User: The target is a bacterial DUF3224 domain-containing protein, possibly just one domain of it, and the binder is a 71-residue minibinder.

Target sequence: MSVADKFKLGSESYPVEGTITSITNTPTGATANVTGKAGHYGKVYLTYNFLVNPKHETQGSVTGIGRAITDDGEANEGIRNGVWTRDGHIMTVYSLDDVSDGLINFCVETWDFRDDSVKFEFSREQK

Starting binder sequence: SIDEENIINILEFEADGYTFYLVFYYEDGELKLAVVLEDEDGNEYELEVDDGISVSAVFSAMDELIEEAEN

The two are predicted to dock like this:
């Protein structure tokens, strides 16, 4: 049985976009906040902590915490860990997102600093 | 093999009875990914994602590793 049978790529309807709402620079990287809608999770509020790879300034590690409020008013939390890389105005984030509902998502995010957009590609563990 | 000093992060998760590691590393100015499967006997199988990192590429690598571990 393939692992792909346990994860559905693009199987749920959710917003493909979020917005960068703030960036706080630090000596070792940055903290960034993003809002958007994430399918069945509803409205999401995400905080990312980026660390710059000292060997290569356009990449590094990232941790994050997300909180979502569904359309029914129920809350979920997620913790994500991953890496980022940047080419000019485009940053890509690759992460695993451990959501409080017990499901894991593999996520690829494309951040565009020219318009403060974030686009999400999710793959979700099925139970 | 991957030099440990070039590893940026390792993400661990379990799927389909196997432990997987996503090993992100720096090589030749580029971010690369190796997917590692560890079975319950501690055997490790590795495959590098060499054509861009995407959700579908990771799943394909995981499927190939499962087939390798089971054969």
């Amino acid at each position: 049985m393939s692992v792909a049978d346990k994860f559905k790529l693009g199987s749920e309807s959710y917003p493909v976009e979020g917005t960068i709402t703030s960036i706080t620079n630090t000596p070792t990287g940055a903290t960034a906040n993003v809002t958007g809608k994430a399918g069945h999770y509803g409205k999401v509020y995400l905080t990312y902590n980026f660390l710059v790879n000292p060997k290569h300034e356009t990449q590094g590690s990232v941790t994050g915490i997300g909180r979502a409020i569904t359309d029914d008013g129920e809350a979920n939390e997620g913790i994500r860990n991953g890496v980022w890389t940047r080419d000019g105005h485009i940053m890509t984030v690759y992460s695993l997102d451990d959501v409080s509902d017990g499901l894991i998502n593999f996520c690829v995010e494309t951040w565009d600093f020219r318009d403060d957009s974030v686009k999400f590609e999710f793959s979700r563990e099925q139970k | 093999s991957i030099d440990e000093e070039n590893i940026i992060n390792i993400l661990e998760f379990e799927a389909d009875g196997y432990t997987f590691y996503l090993v992100f590393y720096y090589e030749d100015g580029e971010l690369k990914l190796a997917v590692v499967l560890e079975d319950e006997d501690g055997n490790e199988y590795e495959l590098e994602v060499d054509d861009g990192i995407s959700v579908s590429a990771v799943f394909s690598a995981m499927d190939e590793l499962i087939e390798e571990a089971e054969n």

What does the site look like?

Advisor: It centres on the target's strands, which present Val83, Tyr94, Leu96 and Phe106. His56 and Gln59 lie to one side, and the N-terminal stretch, including Val3 and Lys6, to the other. The binder meets this surface with strands, loops and a helix. All structures and binding outcomes here come from computation, with no experimental measurement behind them. Each mutant alters the binder and is compared with the best design so far.

User: Leu31, in the binder's third strand, rests against target Thr85 and Tyr94. What's the verdict on L31K?

Advisor: Unfavourable, with weaker predicted binding. The mutant has no reliable modelled placement, so its contacts are unknown. A charged lysine is probably a poor replacement for leucine's nonpolar contact with the tyrosine ring.

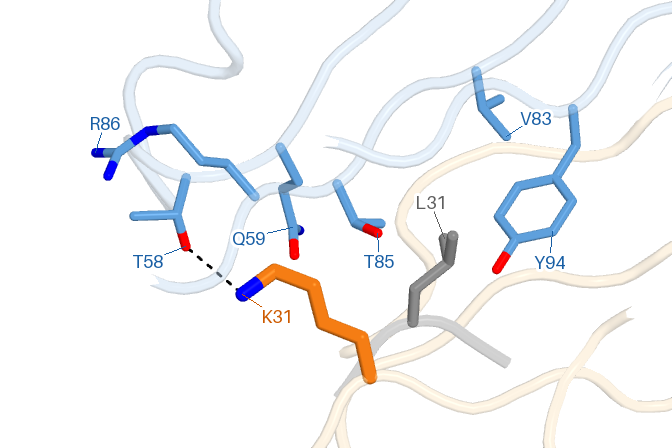
L31K near target Thr85 and Tyr94, with the old side chain gray, the new one orange and target residues blue, as in all the close-ups. Throughout, dashed lines are the polar contacts of just the one model drawn; the text counts only contacts that most of the models share.

User: Val55, in the binder's helix, touches target Leu9 and Phe106. Summarise the binding consequence of V55A.

Advisor: Enhanced binding is predicted, and this mutant becomes the best design so far. Ala55 keeps the Phe106 contact and gives up Leu9. Lost contact doesn't explain a gain, but alanine suits helices better than β-branched valine and may fit more easily.

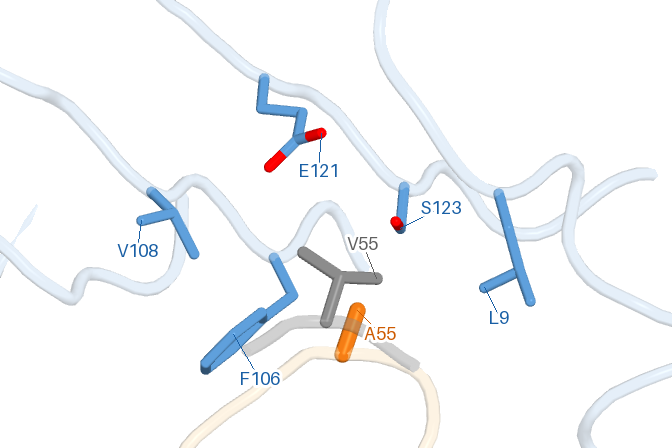
V55A with target Leu9 and Phe106.

User: Binder Asp63, also helical, touches target Ser2 and Val3 and hydrogen-bonds to the Val3 backbone. Should D63W be considered a gain-of-binding mutant?

Advisor: No, it is predicted to lose binding, so Asp63 stays. Tryptophan lies against target Met1, Val3 and Lys6, but the hydrogen bond is gone. The added surface apparently cannot replace that polar anchor.

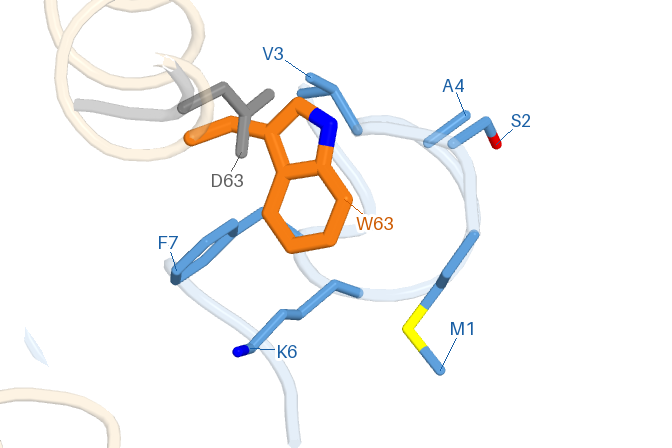
D63W with target Met1, Ser2, Val3 and Lys6.

User: Tyr26, in the binder's second strand, leans on target His56 and Gln59. What's the verdict on Y26R?

Advisor: Unfavourable: predicted binding weakens, and the substitution is dropped. Arginine keeps both contacts and adds a hydrogen bond to His56, so the contacts don't explain the loss. A long, flexible cation may be awkward near target Lys55.

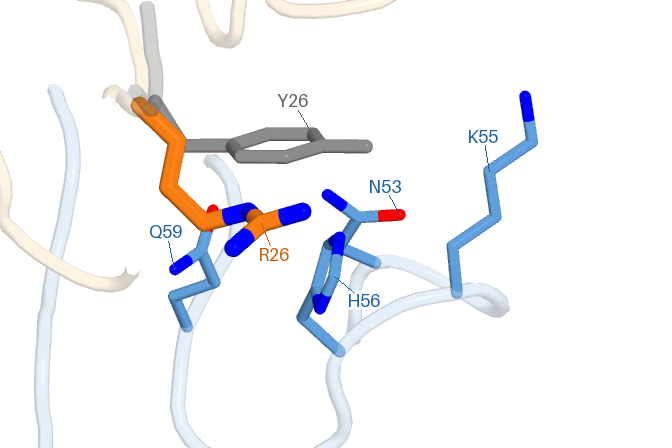
Y26R with target Lys55, His56 and Gln59.

User: Ile53, in a binder loop, contacts target Tyr94. Summarise the binding consequence of I53Q.

Advisor: Greatly reduced binding is predicted, and the complex cannot be modelled with confidence. Isoleucine likely shields the aromatic ring from water, a job that glutamine's polar amide does poorly.

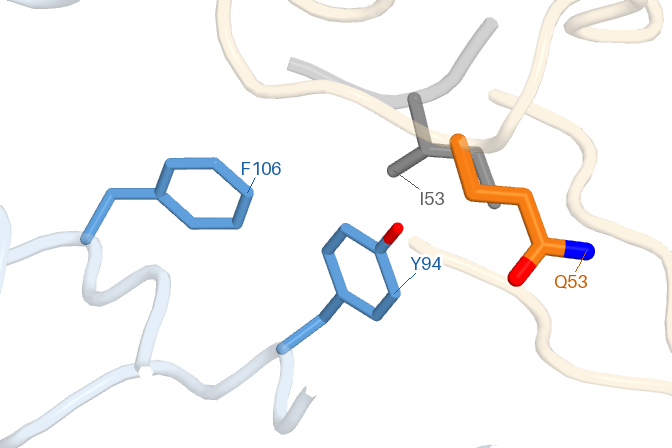
I53Q with target Tyr94 and Phe106.

User: Met62, in the binder's helix, sits against target Val3. Should M62Q be considered a gain-of-binding mutant?

Advisor: No, its predicted binding falls sharply, and its position on the target is uncertain. Glutamine is close to methionine in size, which suggests that nonpolar character is what matters, whether for meeting Val3 or for supporting the binder's fold.

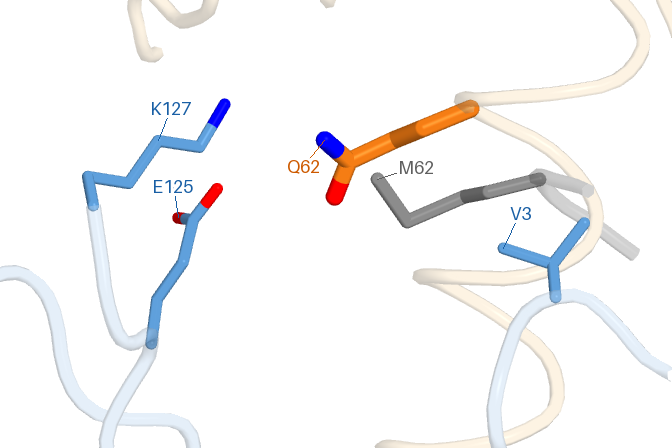
M62Q with target Val3, Glu125 and Lys127.

User: Leu22, in the binder's second strand, touches target Leu96 and Phe106. What's the verdict on L22T?

Advisor: Strongly unfavourable, with much weaker predicted binding and no dependable bound structure. Threonine is shorter and branches close to the backbone, so it probably cannot fill the same space. It also brings a hydroxyl to an oily patch.

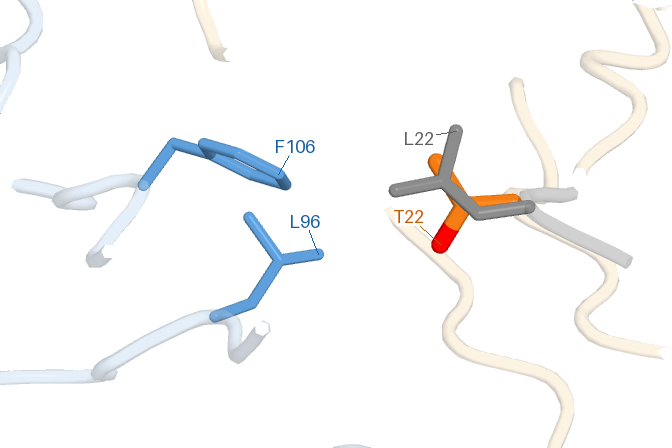
L22T with target Leu96 and Phe106.

User: Ile8, in the binder's first strand, nestles against target Gln59, Gly60 and Val83. Summarise the binding consequence of I8F.

Advisor: Predicted binding drops steeply, and no trustworthy arrangement emerges. Phenylalanine is also hydrophobic, so shape is the likely problem. Next to a glycine, Ile8 lies close to the target's backbone, where a rigid ring may not fit.

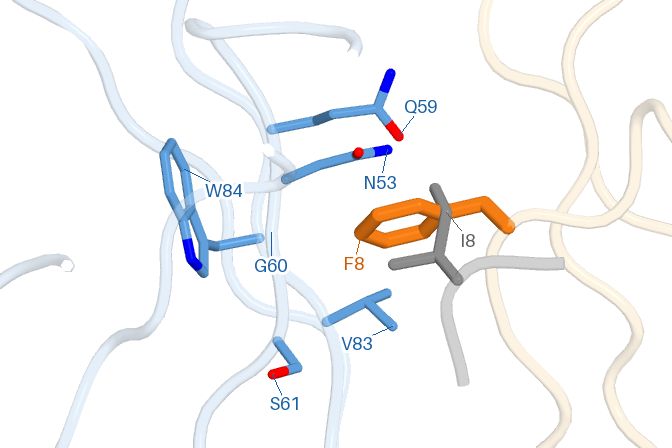
I8F with target Gln59, Gly60 and Val83.

User: In the best design so far, binder Leu31 touches target Val83 as well as Thr85 and Tyr94. Should L31V be considered a gain-of-binding mutant?

Advisor: No, it is predicted to lose a great deal of binding. Valine keeps Thr85 and picks up target Gln59, but loses Val83 and Tyr94. Taken with lysine, this suggests that the position needs both leucine's reach and its nonpolar tip.

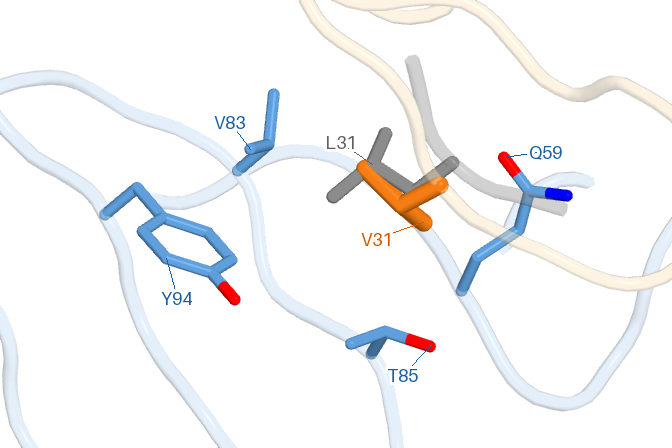
L31V with target Gln59, Val83, Thr85 and Tyr94.

User: Back at binder Ile8, against target Gln59, Gly60 and Val83, what's the verdict on I8D?

Advisor: Very unfavourable, with far weaker predicted binding. The modelled placement is unreliable. Aspartate would shed water here with no obvious charged partner, and it is also a poor strand former.

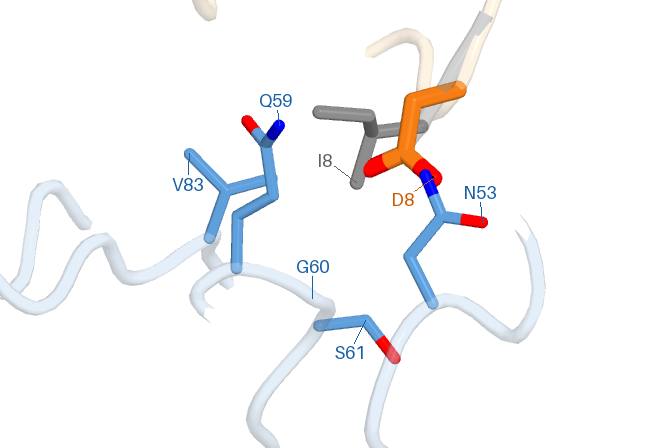
I8D with target Gln59, Gly60, Ser61 and Val83.

User: Summarise the binding consequence of I8K, which puts a positive charge against those same target residues.

Advisor: Greatly reduced binding is predicted, again without a credible bound structure. Both charges and an aromatic ring all fare badly, so the spot appears to need a compact aliphatic side chain. Ile8 stays.

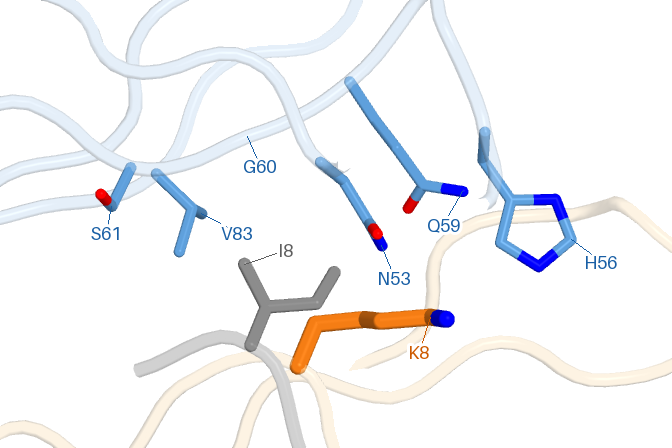
I8K with target Gln59, Gly60, Ser61 and Val83.

User: Binder Leu22 still spans target Leu96 and Phe106. Should L22I be considered a gain-of-binding mutant?

Advisor: No, predicted binding falls, though less than with threonine. Isoleucine holds on to Leu96 but loses Phe106. Staying nonpolar probably limits the damage, while leucine's branch, farther from the backbone, seems better placed to reach both partners.

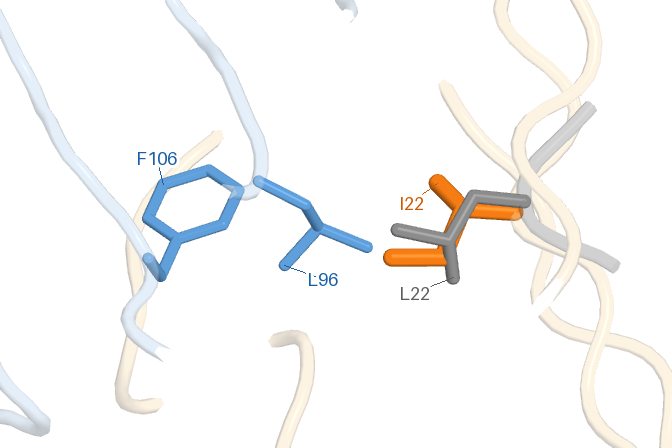
L22I with target Leu96 and Phe106.

User: Asp16, in a binder loop, forms a salt bridge with target Lys6. What's the verdict on D16M?

Advisor: Favourable: predicted binding improves, and D16M joins V55A in the best design so far. Methionine gives up the salt bridge and lies against target Met1 and Lys6. Exposed ion pairs often contribute little because water competes for them, so nonpolar contact with Met1 and the lysine's carbon chain may be worth more.

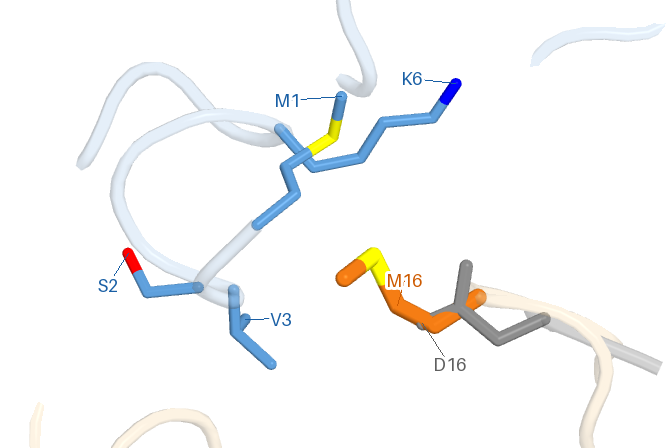
D16M with target Met1 and Lys6.

User: Binder Tyr26 still leans on target His56 and Gln59. Summarise the binding consequence of Y26S.

Advisor: Enhanced binding is predicted, so Y26S is carried forward with V55A and D16M. Serine leaves His56 and hydrogen-bonds to Gln59. Elsewhere, the backbone of binder Gly29 gains a hydrogen bond to Gln59, and binder Asn9 now touches target Ser61. A small side chain may let this edge settle closer than tyrosine or arginine allows.

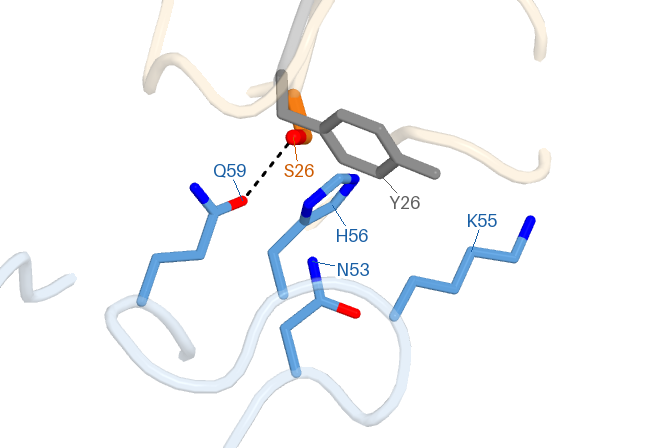
Y26S with target His56 and Gln59.

User: Gly29, in a binder loop, now has that backbone hydrogen bond to target Gln59. Should G29N be considered a gain-of-binding mutant?

Advisor: No, predicted binding is about the same, and Gly29 stays. Asparagine touches and hydrogen-bonds to target His56, while the bond to Gln59 disappears. One polar interaction seems to be traded for another of similar worth.

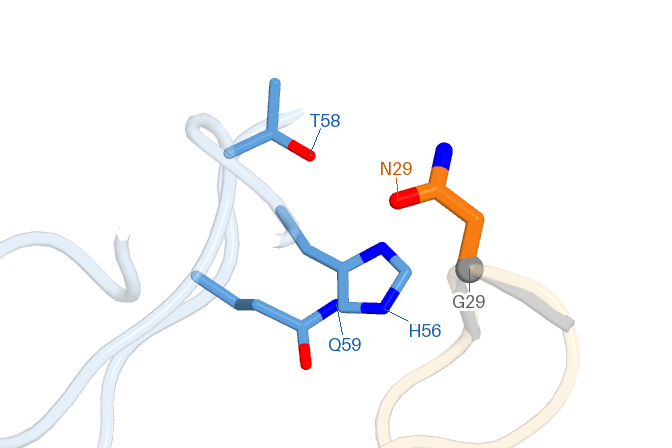
G29N with target His56 and Gln59.

User: Val58, in the binder's helix, contacts target Phe106. What's the verdict on V58E?

Advisor: Strongly unfavourable. Predicted binding is far weaker, and how the mutant would sit is unclear. Glutamate would put a charge against an aromatic face, probably at a high cost in lost hydration.

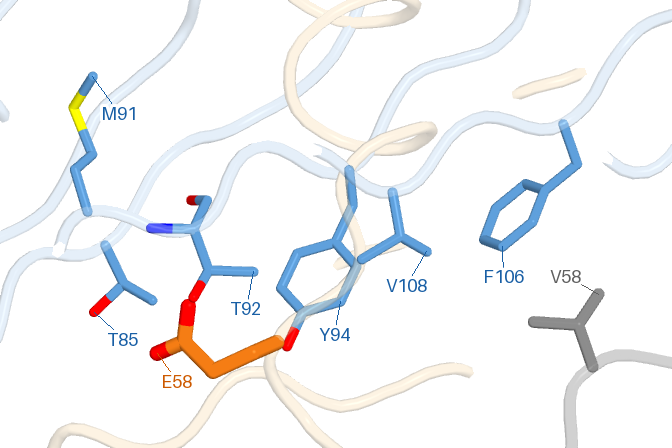
V58E, laid onto the earlier design's pose, with target Tyr94, Phe106 and Val108.

User: Glu5, in a binder loop, makes a backbone hydrogen bond and a salt bridge with target Lys55. Summarise the binding consequence of E5D.

Advisor: Predicted binding is essentially unaltered, so Glu5 is kept. The shorter aspartate retains the backbone bond but loses the salt bridge, while binder Asn6 gains a hydrogen bond to Lys55. That bond may compensate, or the salt bridge may add little.

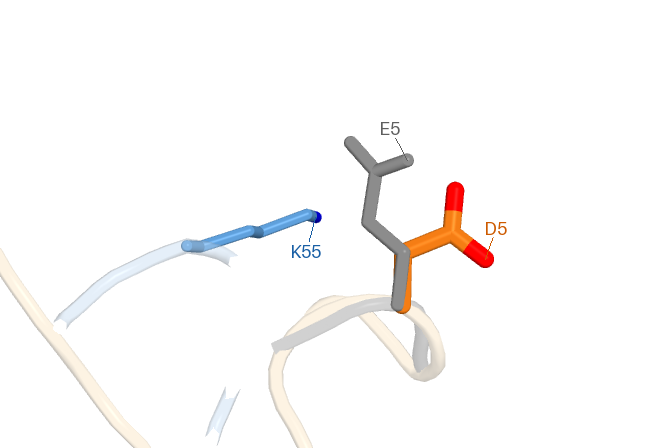
E5D with target Lys55.

User: Leu11, in the binder's first strand, lies against target Asn81, Gly82 and Leu96. Should L11E be considered a gain-of-binding mutant?

Advisor: No, a large loss of binding is predicted. Glutamate still touches Asn81 and Leu96 but loses Gly82, and binder Asn9 slips off target Ser61. A carboxylate probably suits Leu96 poorly and loosens this stretch of strand.

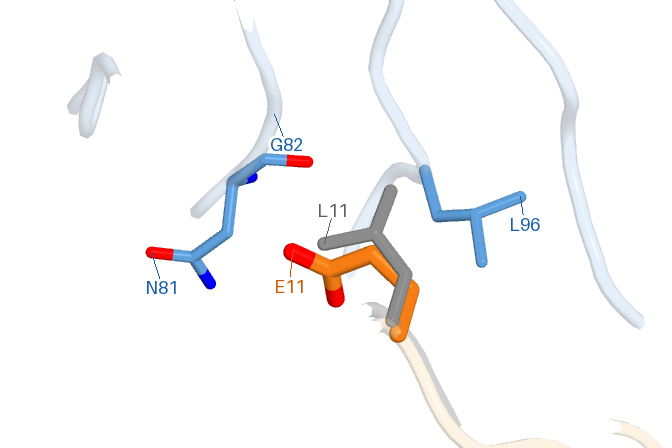
L11E with target Asn81, Gly82 and Leu96.

User: Asn6, in a binder loop, only grazes target Lys55. What's the verdict on N6S?

Advisor: Neutral. Predicted binding is about unchanged, and the substitution is not adopted. Serine makes no lasting contact with the target, and there was probably little to lose.

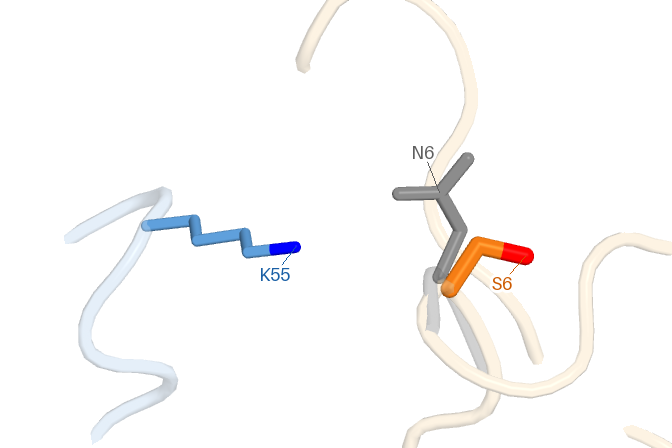
N6S with target Lys55.

User: Which design is best overall?

Advisor: The one carrying D16M+Y26S+V55A. Its predicted binding is far better than the starting design's, and its interface is modelled with confidence.

Final binder sequence: SIDEENIINILEFEAMGYTFYLVFYSEDGELKLAVVLEDEDGNEYELEVDDGISASAVFSAMDELIEEAEN

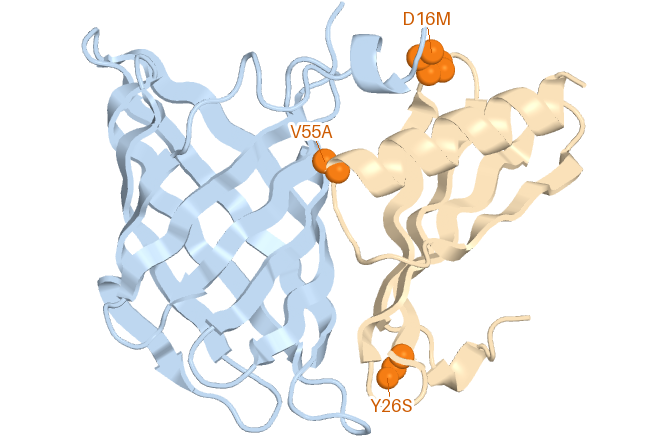
The whole final complex, with the target pale blue, the binder pale orange and the side chains that differ from the start as orange spheres.

User: What does this target want from a binder?

Advisor: The predictions favour closely fitted nonpolar side chains over the target's strands. That means binder Ile8 against target Gly60 and Val83, Leu11 on Leu96, Leu22 across Leu96 and Phe106, Leu31 and Ile53 on Tyr94, and Val58 on Phe106. Binder Phe13, Phe24 and Phe59 add aromatic contacts, though no mutant tests them.

At the target's N-terminal stretch, they favour methionine at binder positions 16 and 62, with Asp63 hydrogen-bonding to the backbone of target Val3. Small side chains do best at two places: Ala55 beside target Phe106, and Ser26 bonding to target Gln59. Binder loop positions 5, 6 and 29 tolerate the modest substitutions tried.

The predictions argue against charged or polar groups in the nonpolar core, against an aromatic ring at position 8, and against β-branched replacements for Leu22 or Leu31. They also disfavour arginine at 26 and tryptophan at 63, even though both make new contacts.